The surface that this nanobody covers on a YopX domain-containing protein from Coprococcus combines short strands and an adjoining loop with a helical face. CDR1 and CDR2 lie mainly against the strands and loop, and CDR3 against the helices.

Target: MREILFKAKRESNRKWVEGYYYKENFLTGKSVQHFIRGKDDTDYVVCGETVSQYTGFQDRSDNPIFENDILSVETTSDNGVEKREYIVYFGKSGQWYTVSNDADRDNVLLSTLLHKRAIFLKVTGNTFDEAEKMAHEWLMNFSDKHKLYSAK

Starting nanobody: QVQLQESGGGLVQAGGSLRLSCTVSGRTFSISAMGWFRQAAGKGREFVAAMRLFDGRTYHTDSVKGRFTISKDSAKNTMYLQMNSLKPEDTAVYYCAHARHPGFIYDPDFYPNWGQGTQVTVSS

Modelled complex:
């Protein structure tokens, strides 16, 4: 049976948690809360924007590949070692795709990318982690406590 | 380095429509997010709508859902905000914003690149 898994960032500490995703709607309010139930049967309040689905694929180090993950791929070409980064996303066709962070590349199926002859192919990041890294660099210029990490 | 230029603002009567444009120049990143924010007089910047450029996924604040539509024309490197059924409370300066890595879509602090803004005024 294919594993159904999600990850999301906890609101309390912005760390990733994996498990079963669900949400609750409050009848008297307009607010929605998002949860991950971990393998420890704990319900974590998570940032809904960060909810990411497991693709069912693994990188060459057997790491699970999730939606919004960044794959680093190194290949050998006539010009030496070529390095590229790809973002994993769910396409309108109902398949998992990747897109290079170079503007001129077409989308590639995740399955096609994983069969590429490469000397390195590994999950090395996630788009939400990169966004926090950039925001953190801005905030350090003020030497103050950081409100940039609050989820909305 | 990304540069943004808004256009299409103006004065319109309540119930009317406008289409805002944001033309992107400089290095374009297929993994980017772009958004529209607005700032009414005496208030902070408020999220309006956004799009992830690589998969076209869109986001709208509740107050504009069903009235505003975000779209793009990749051949022209242009993002649009179609604003229908305009109300006086939509009066604001509208800003186009760009983030290299799509992340916290609703938060202006996560968009490092901004246009100069275009005024939208909706008269009653």
């Amino acid at each position: 049976m294919r594993e159904i898994l999600f990850k999301a960032k906890r609101e309390s500490n912005r760390k990733w948690v994996e498990g079963y995703y669900y949400k609750e709607n409050f009848l008297t309010g307009k607010s929605v809360q998002h949860f991950i139930r971990g393998k420890d049967d704990t319900d974590y309040v998570v940032c809904g924007e960060t909810v990411s689905q497991y693709t069912g694929f693994q990188d060459r180090s057997d790491n699970p590949i999730f939606e919004n993950d960044i794959l680093s791929v190194e290949t050998t070409s006539d010009n030496g070692v070529e390095k590229r980064e790809y973002i994993v996303y769910f396409g309108k066709s109902g398949q998992w795709y990747t897109v290079s962070n170079d503007a001129d590349r077409d989308n590639v199926l995740l399955s096609t990318l994983l069969h590429k002859r490469a000397i390195f192919l590994k999950v090395t990041g996630n788009t939400f982690d990169e966004a926090e890294k950039m925001a953190h660099e801005w905030l350090m210029n003020f030497s103050d406590k950081h409100k940039l990490y609050s989820a909305k | 380095q990304v540069q943004l230029q808004e256009s299409g603002g103006g004065l319109v009567q309540a119930g009317g429509s406008l289409r805002l444009s944001c033309t992107v120049s400089g290095r374009t990143f297929s993994i980017s997010a772009m958004g529209w924010f607005r700032q009414a007089a005496g208030k902070g910047r408020e999220f309006v709508a956004a799009m992830r450029l690589f998969d076209g996924r869109t986001y709208h604040t509740d107050s504009v859902k069903g009235r505003f539509t975000i779209s793009k024309d990749s051949a022209k490197n242009t993002m649009y905000l179609q604003m229908n059924s305009l109300k006086p409370e939509d009066t604001a300066v509208y800003y186009c914003a760009h983030a290299r890595h799509p992340g916290f879509i609703y938060d202006p602090d996560f968009y490092p690149n901004w246009g100069q803004g275009t005024q939208v005024t909706v008269s009653s």

Numbering is sequential along each chain, without an antibody scheme. Residues belong to the binder unless labelled as the target's. All structures are computed, and each mutation's effect is inferred from a model rather than measured. Every mutant is made from the baseline, the best design so far, and compared with it.

## F104Y

In CDR3, F104 rests against target T50, F128 and E132. With F104Y, predicted binding improves, and the mutant becomes the baseline. Tyrosine keeps those contacts and hydrogen-bonds to target R14 and E132. Its hydroxyl probably suits a site with both nonpolar and charged neighbours.

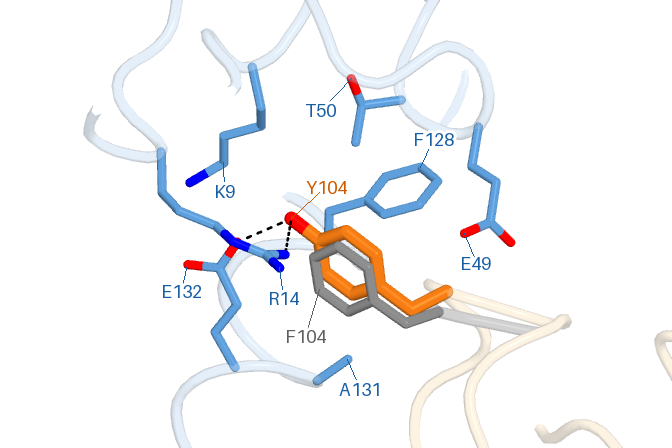
F104Y near target R14, T50, F128 and E132, with the old side chain gray, the new one orange and target residues blue. Dashes in these pictures mark polar contacts in a single prediction; the discussion ignores those that don't recur across predictions.

## F29K+P112T

F29 in CDR1 grazes target N101, while P112 in CDR3 lies against target W138. Predicted binding stays about level with F29K+P112T, and the baseline stands. The binder repositions: K29 meets target N101 and neighbouring backbone gains hydrogen bonds, but T112 loses its hold. Gains and losses may cancel.

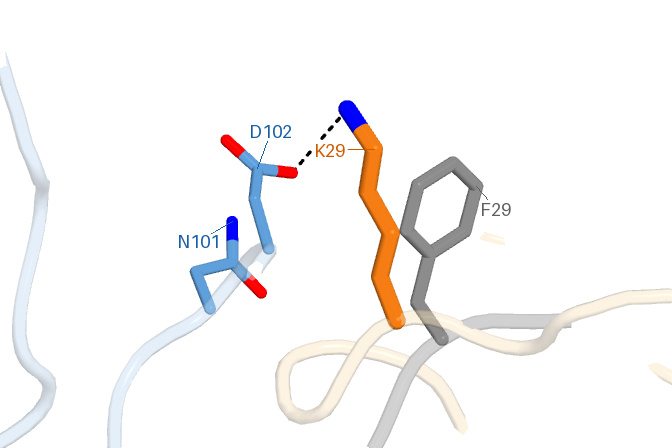
F29K beside target N101 and D102.

## I31F+H101I

I31 in CDR1 contacts target I87, V99, S100 and N101; H101 in CDR3 contacts target E130, A131 and M134. I31F+H101I outperforms the baseline in the model and replaces it. F31 additionally reaches target Y86, while I101 trades target A131 for T127. The larger ring may cover the strands better, though neither mutation is isolated.

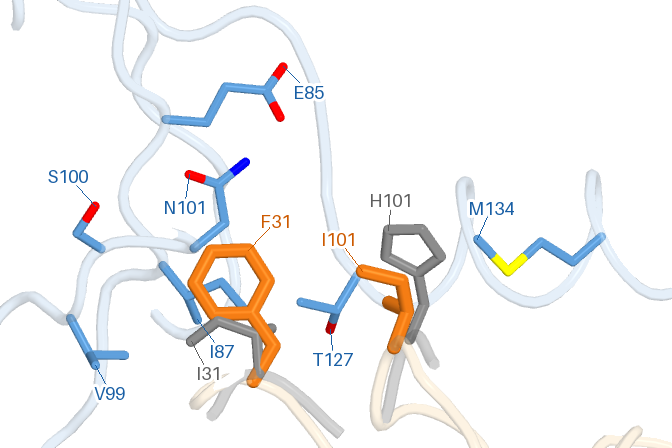
I31F+H101I among target I87, V99, N101, T127 and M134.

## F29L+Y104G

F29 has no lasting contact here, whereas Y104 sits against target T50 and F128 and hydrogen-bonds to target E132. Given F29L+Y104G, the model expects greatly diminished binding, so both are discarded. L29 brushes target N101, G104 only skims the surface, and P102 loses its backbone bond to target T127. Removing the ring is the likelier cause.

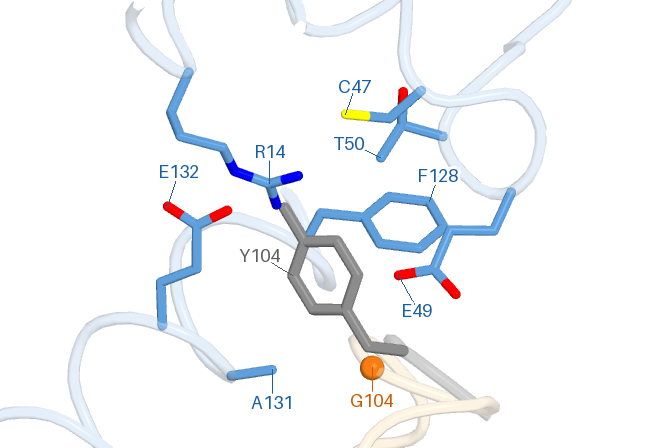
Y104G near target E49, T50, F128 and E132.

## Y106K+D109N

In CDR3, Y106 leans on target E49, and D109 lightly contacts target A135 and W138. Y106K+D109N brings no appreciable predicted change and is not retained. K106 bonds to target E49 through its backbone, with no salt bridge, and N109 remains peripheral. Neither original side chain appears essential.

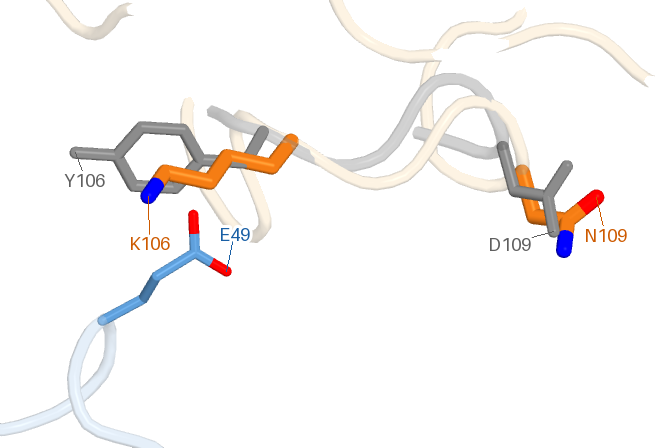
Y106K+D109N, with target E49.

## Y106H+F110N

Y106 adjoins target E49, and F110 in CDR3 covers target A131, E132 and A135. Predicted binding goes down with Y106H+F110N, leaving the baseline in place. H106 keeps its contact and adds a backbone bond, but N110 scarcely reaches the helix. A polar amide is probably poor cover for the target's alanines.

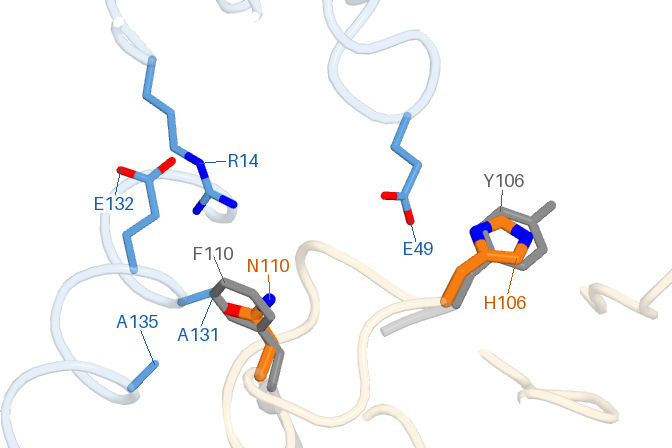
Y106H+F110N near target E49, A131, E132 and A135.

## F29T+F54N

F29 makes no persistent contact, while F54 in CDR2 lies on target Y89 and V99. F29T+F54N underperforms the baseline in the model and is dropped. T29 grazes target N101 and A103, and N54 retains only faint contact with target Y89. Lost hydrophobic packing at 54 is a plausible explanation.

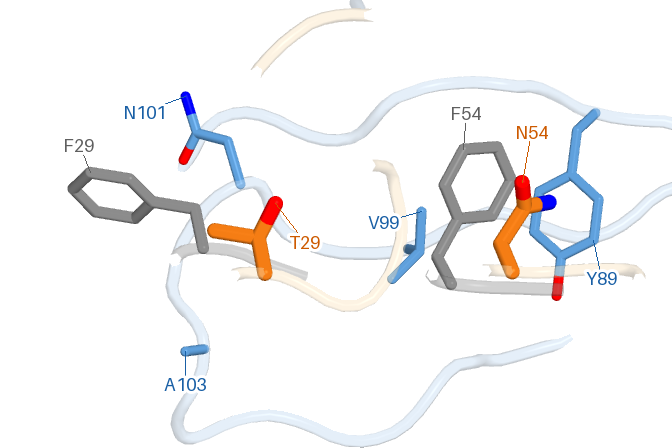
F29T+F54N near target Y89, V99, N101 and A103.

## I101V+G103N

I101 contacts target T127, E130 and M134; G103 in CDR3 passes lightly over target E49, T127, F128 and A131. Given I101V+G103N, expected binding is essentially unaltered, and the baseline stays. V101 remains against target T127 and M134, and N103 hydrogen-bonds to target T127. F31 loses several contacts, perhaps offsetting that gain.

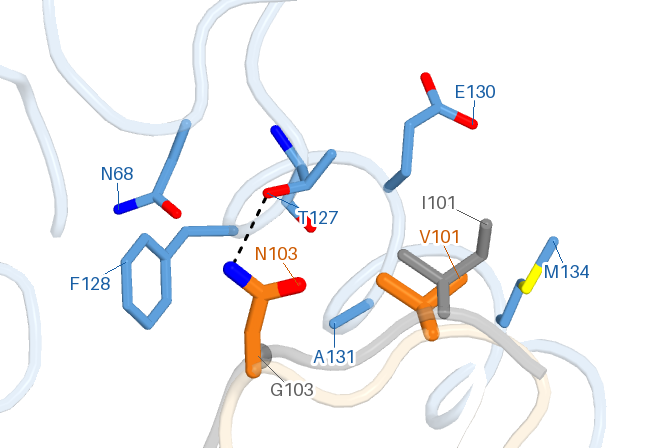
I101V+G103N near target T127, F128, A131 and M134.

## P102S+I105V

These CDR3 residues bond through their backbones, P102 to target T127 and I105 to target E49. P102S+I105V is a predicted improvement, and both carry forward. V105 keeps its bond and S102 loosens its contact, while S30 and F31 gain backbone bonds to target N101. Releasing proline's constraint may let CDR1 settle, but the mutations are not tested separately.

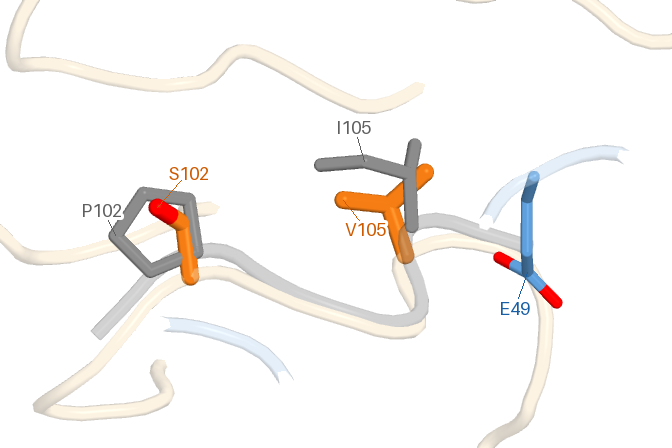
P102S+I105V, with target E49.

## F54L+R57F+Y104V

F54 contacts target I87, Y89 and V99, R57 in CDR2 has no regular partner, and Y104 occupies its site by target F128 and E132. Predicted binding falls sharply with F54L+R57F+Y104V, and the baseline stands. L54 keeps only target Y89, F57 finds no partner, and V104 just brushes target E49. The binder moves, probably because it has lost aromatic support at 54 and 104.

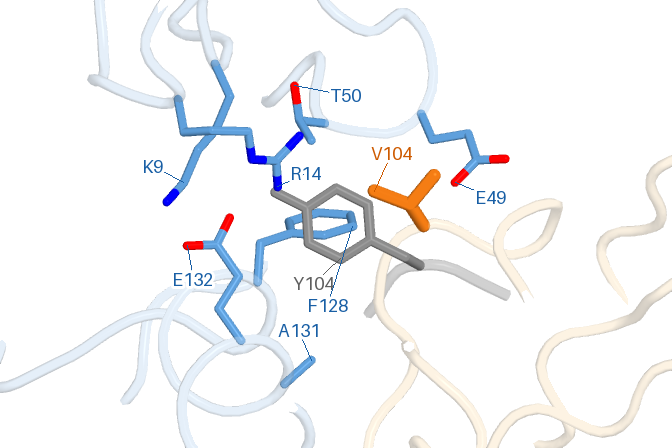
Y104V near target E49, T50, F128 and E132.

## D55Y+D109W

D55 in CDR2 rests against target Y89, and D109 skims target A135. In the model, D55Y+D109W falls far below the baseline and is discarded. Y55 still meets target Y89 and W109 reaches target R14 and A135, but the binder is displaced and F31 loses target E85, Y86 and S100. Added bulk at either site may disturb the overall fit.

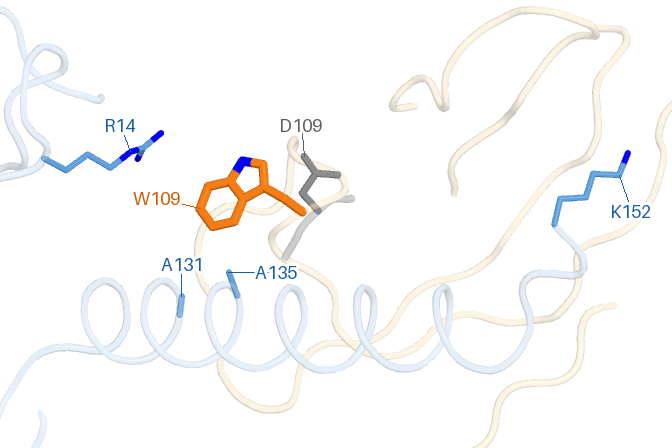
D109W near target R14, A131 and A135.

## F29Y

F29 now lies against target N101. Given F29Y, the model expects much the same binding, so phenylalanine stays. Tyrosine makes the same contact, and its hydroxyl finds no evident partner.

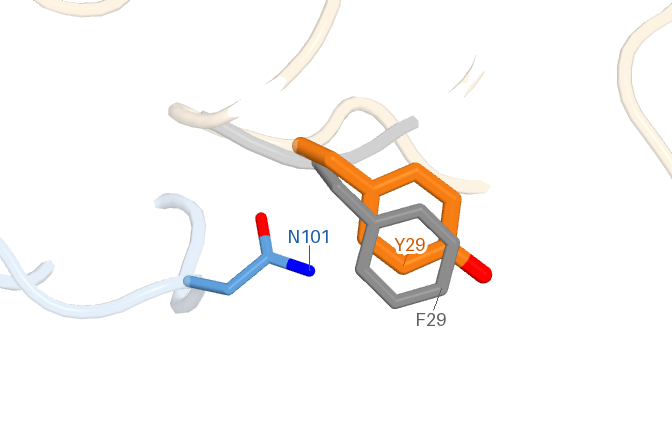
F29Y beside target N101.

## I101L

I101 sits against target T127, E130 and M134. I101L produces a large predicted regression and is not kept. Leucine touches the same residues, so its own contacts do not explain the drop. S30 and F31 lose their backbone bonds to target N101, suggesting that side-chain shape here influences how CDR1 sits.

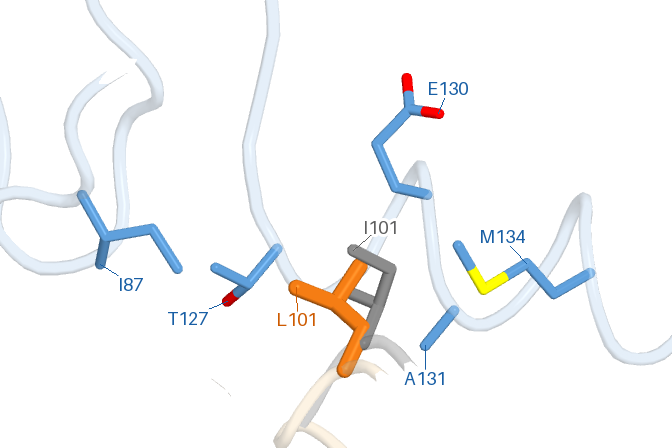
I101L near target T127, E130 and M134.

## D109S

D109 has only glancing contact with target A135. Predicted binding holds steady with D109S, and the baseline is unchanged. Serine is equally peripheral, suggesting that the negative charge contributes little.

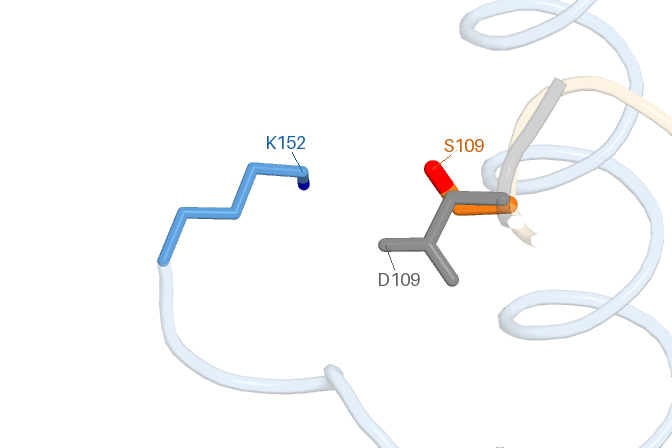
D109S, with target K152.

## A99S+I101H+Y106F

A99 in CDR3 makes no sustained contact, I101 meets target T127, E130 and M134, and Y106 adjoins target E49. A99S+I101H+Y106F outperforms the baseline in the model and succeeds it. The restored H101 contacts target E130, A131 and M134, while S99 and F106 touch only lightly. S102 gains a backbone bond to target T127 and F31 reaches target I70. The benefit may lie in how the loops sit together, and no single mutation can be credited.

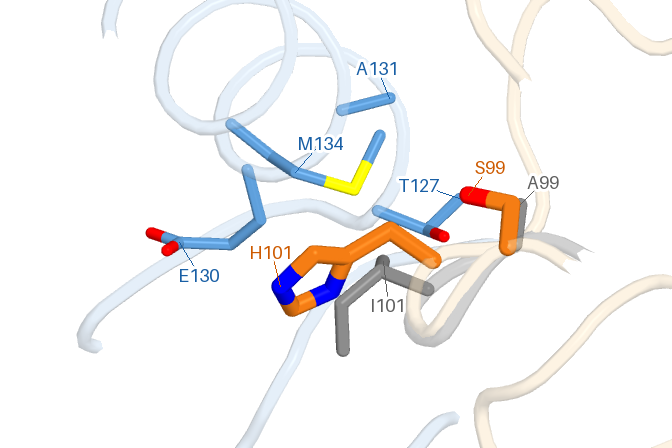
A99S+I101H near target T127, E130, A131 and M134.

## F110V

F110 spans target R14, A131, E132 and A135. Given F110V, expected binding is about the same, and the baseline remains. Valine only brushes target A131, M134 and A135, so the ring seems dispensable. The earlier decline with asparagine could reflect its polarity or the accompanying Y106H.

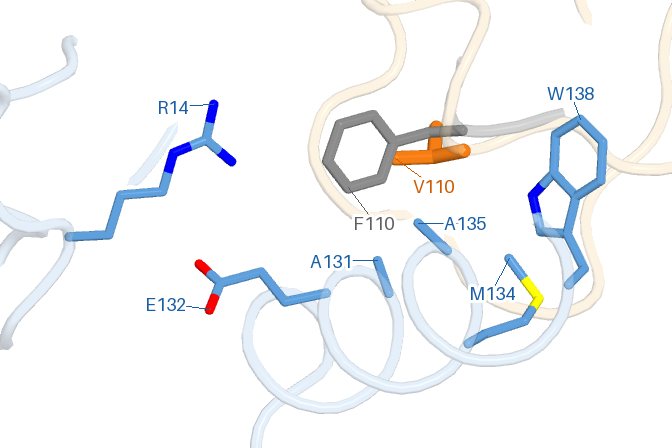
F110V near target R14, A131, M134 and A135.

## F54I+Y104H

F54 rests on target I87 and Y89; Y104 contacts target T50 and F128 and hydrogen-bonds to target E49 and E132. F54I+Y104H is a severe predicted regression and is dropped. The model cannot place this mutant reliably, so its contacts are unknown. Isoleucine lacks a flat ring and histidine is shorter and more polar than tyrosine; either could be responsible.

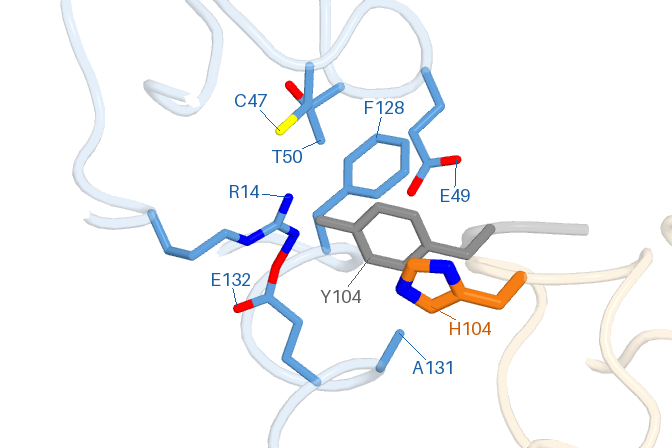
Y104H near target E49, T50, F128 and E132.

## What the predictions favor

The best design overall is the baseline established by A99S+I101H+Y106F. It differs from the start by I31F+A99S+P102S+F104Y+I105V+Y106F, with far better predicted binding and a confidently modelled interface.

Final nanobody: QVQLQESGGGLVQAGGSLRLSCTVSGRTFSFSAMGWFRQAAGKGREFVAAMRLFDGRTYHTDSVKGRFTISKDSAKNTMYLQMNSLKPEDTAVYYCAHSRHSGYVFDPDFYPNWGQGTQVTVSS

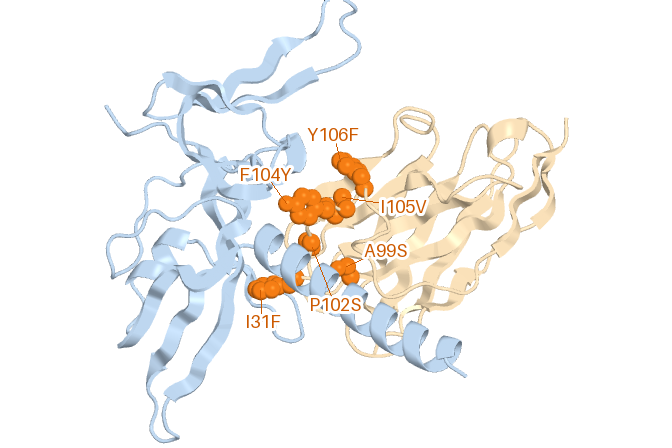
The final complex, with the target pale blue, the binder pale orange and side chains that differ from the start as orange spheres.

The predictions favor aromatic side chains at separate sites on this target. Tyrosine at 104 has the most direct support, pairing a ring against target T50 and F128 with a hydroxyl for target E132. F31 and F54 cover the strands around target I87 and Y89, although their mutations always come with others. Backbone hydrogen bonds complete the fit, from S30 and F31 to target N101, S102 to target T127, and V105 to target E49.

Position 101, against target M134, accommodates histidine, isoleucine or valine in the backgrounds tried, but leucine is strongly disfavored. Positions 29 and 106 allow some variety, 109 accepts small polar residues, and 110 accepts phenylalanine or valine. The predictions argue against giving up F54 or Y104, adding large rings at 55 and 109 together, or combining asparagine at 110 with histidine at 106.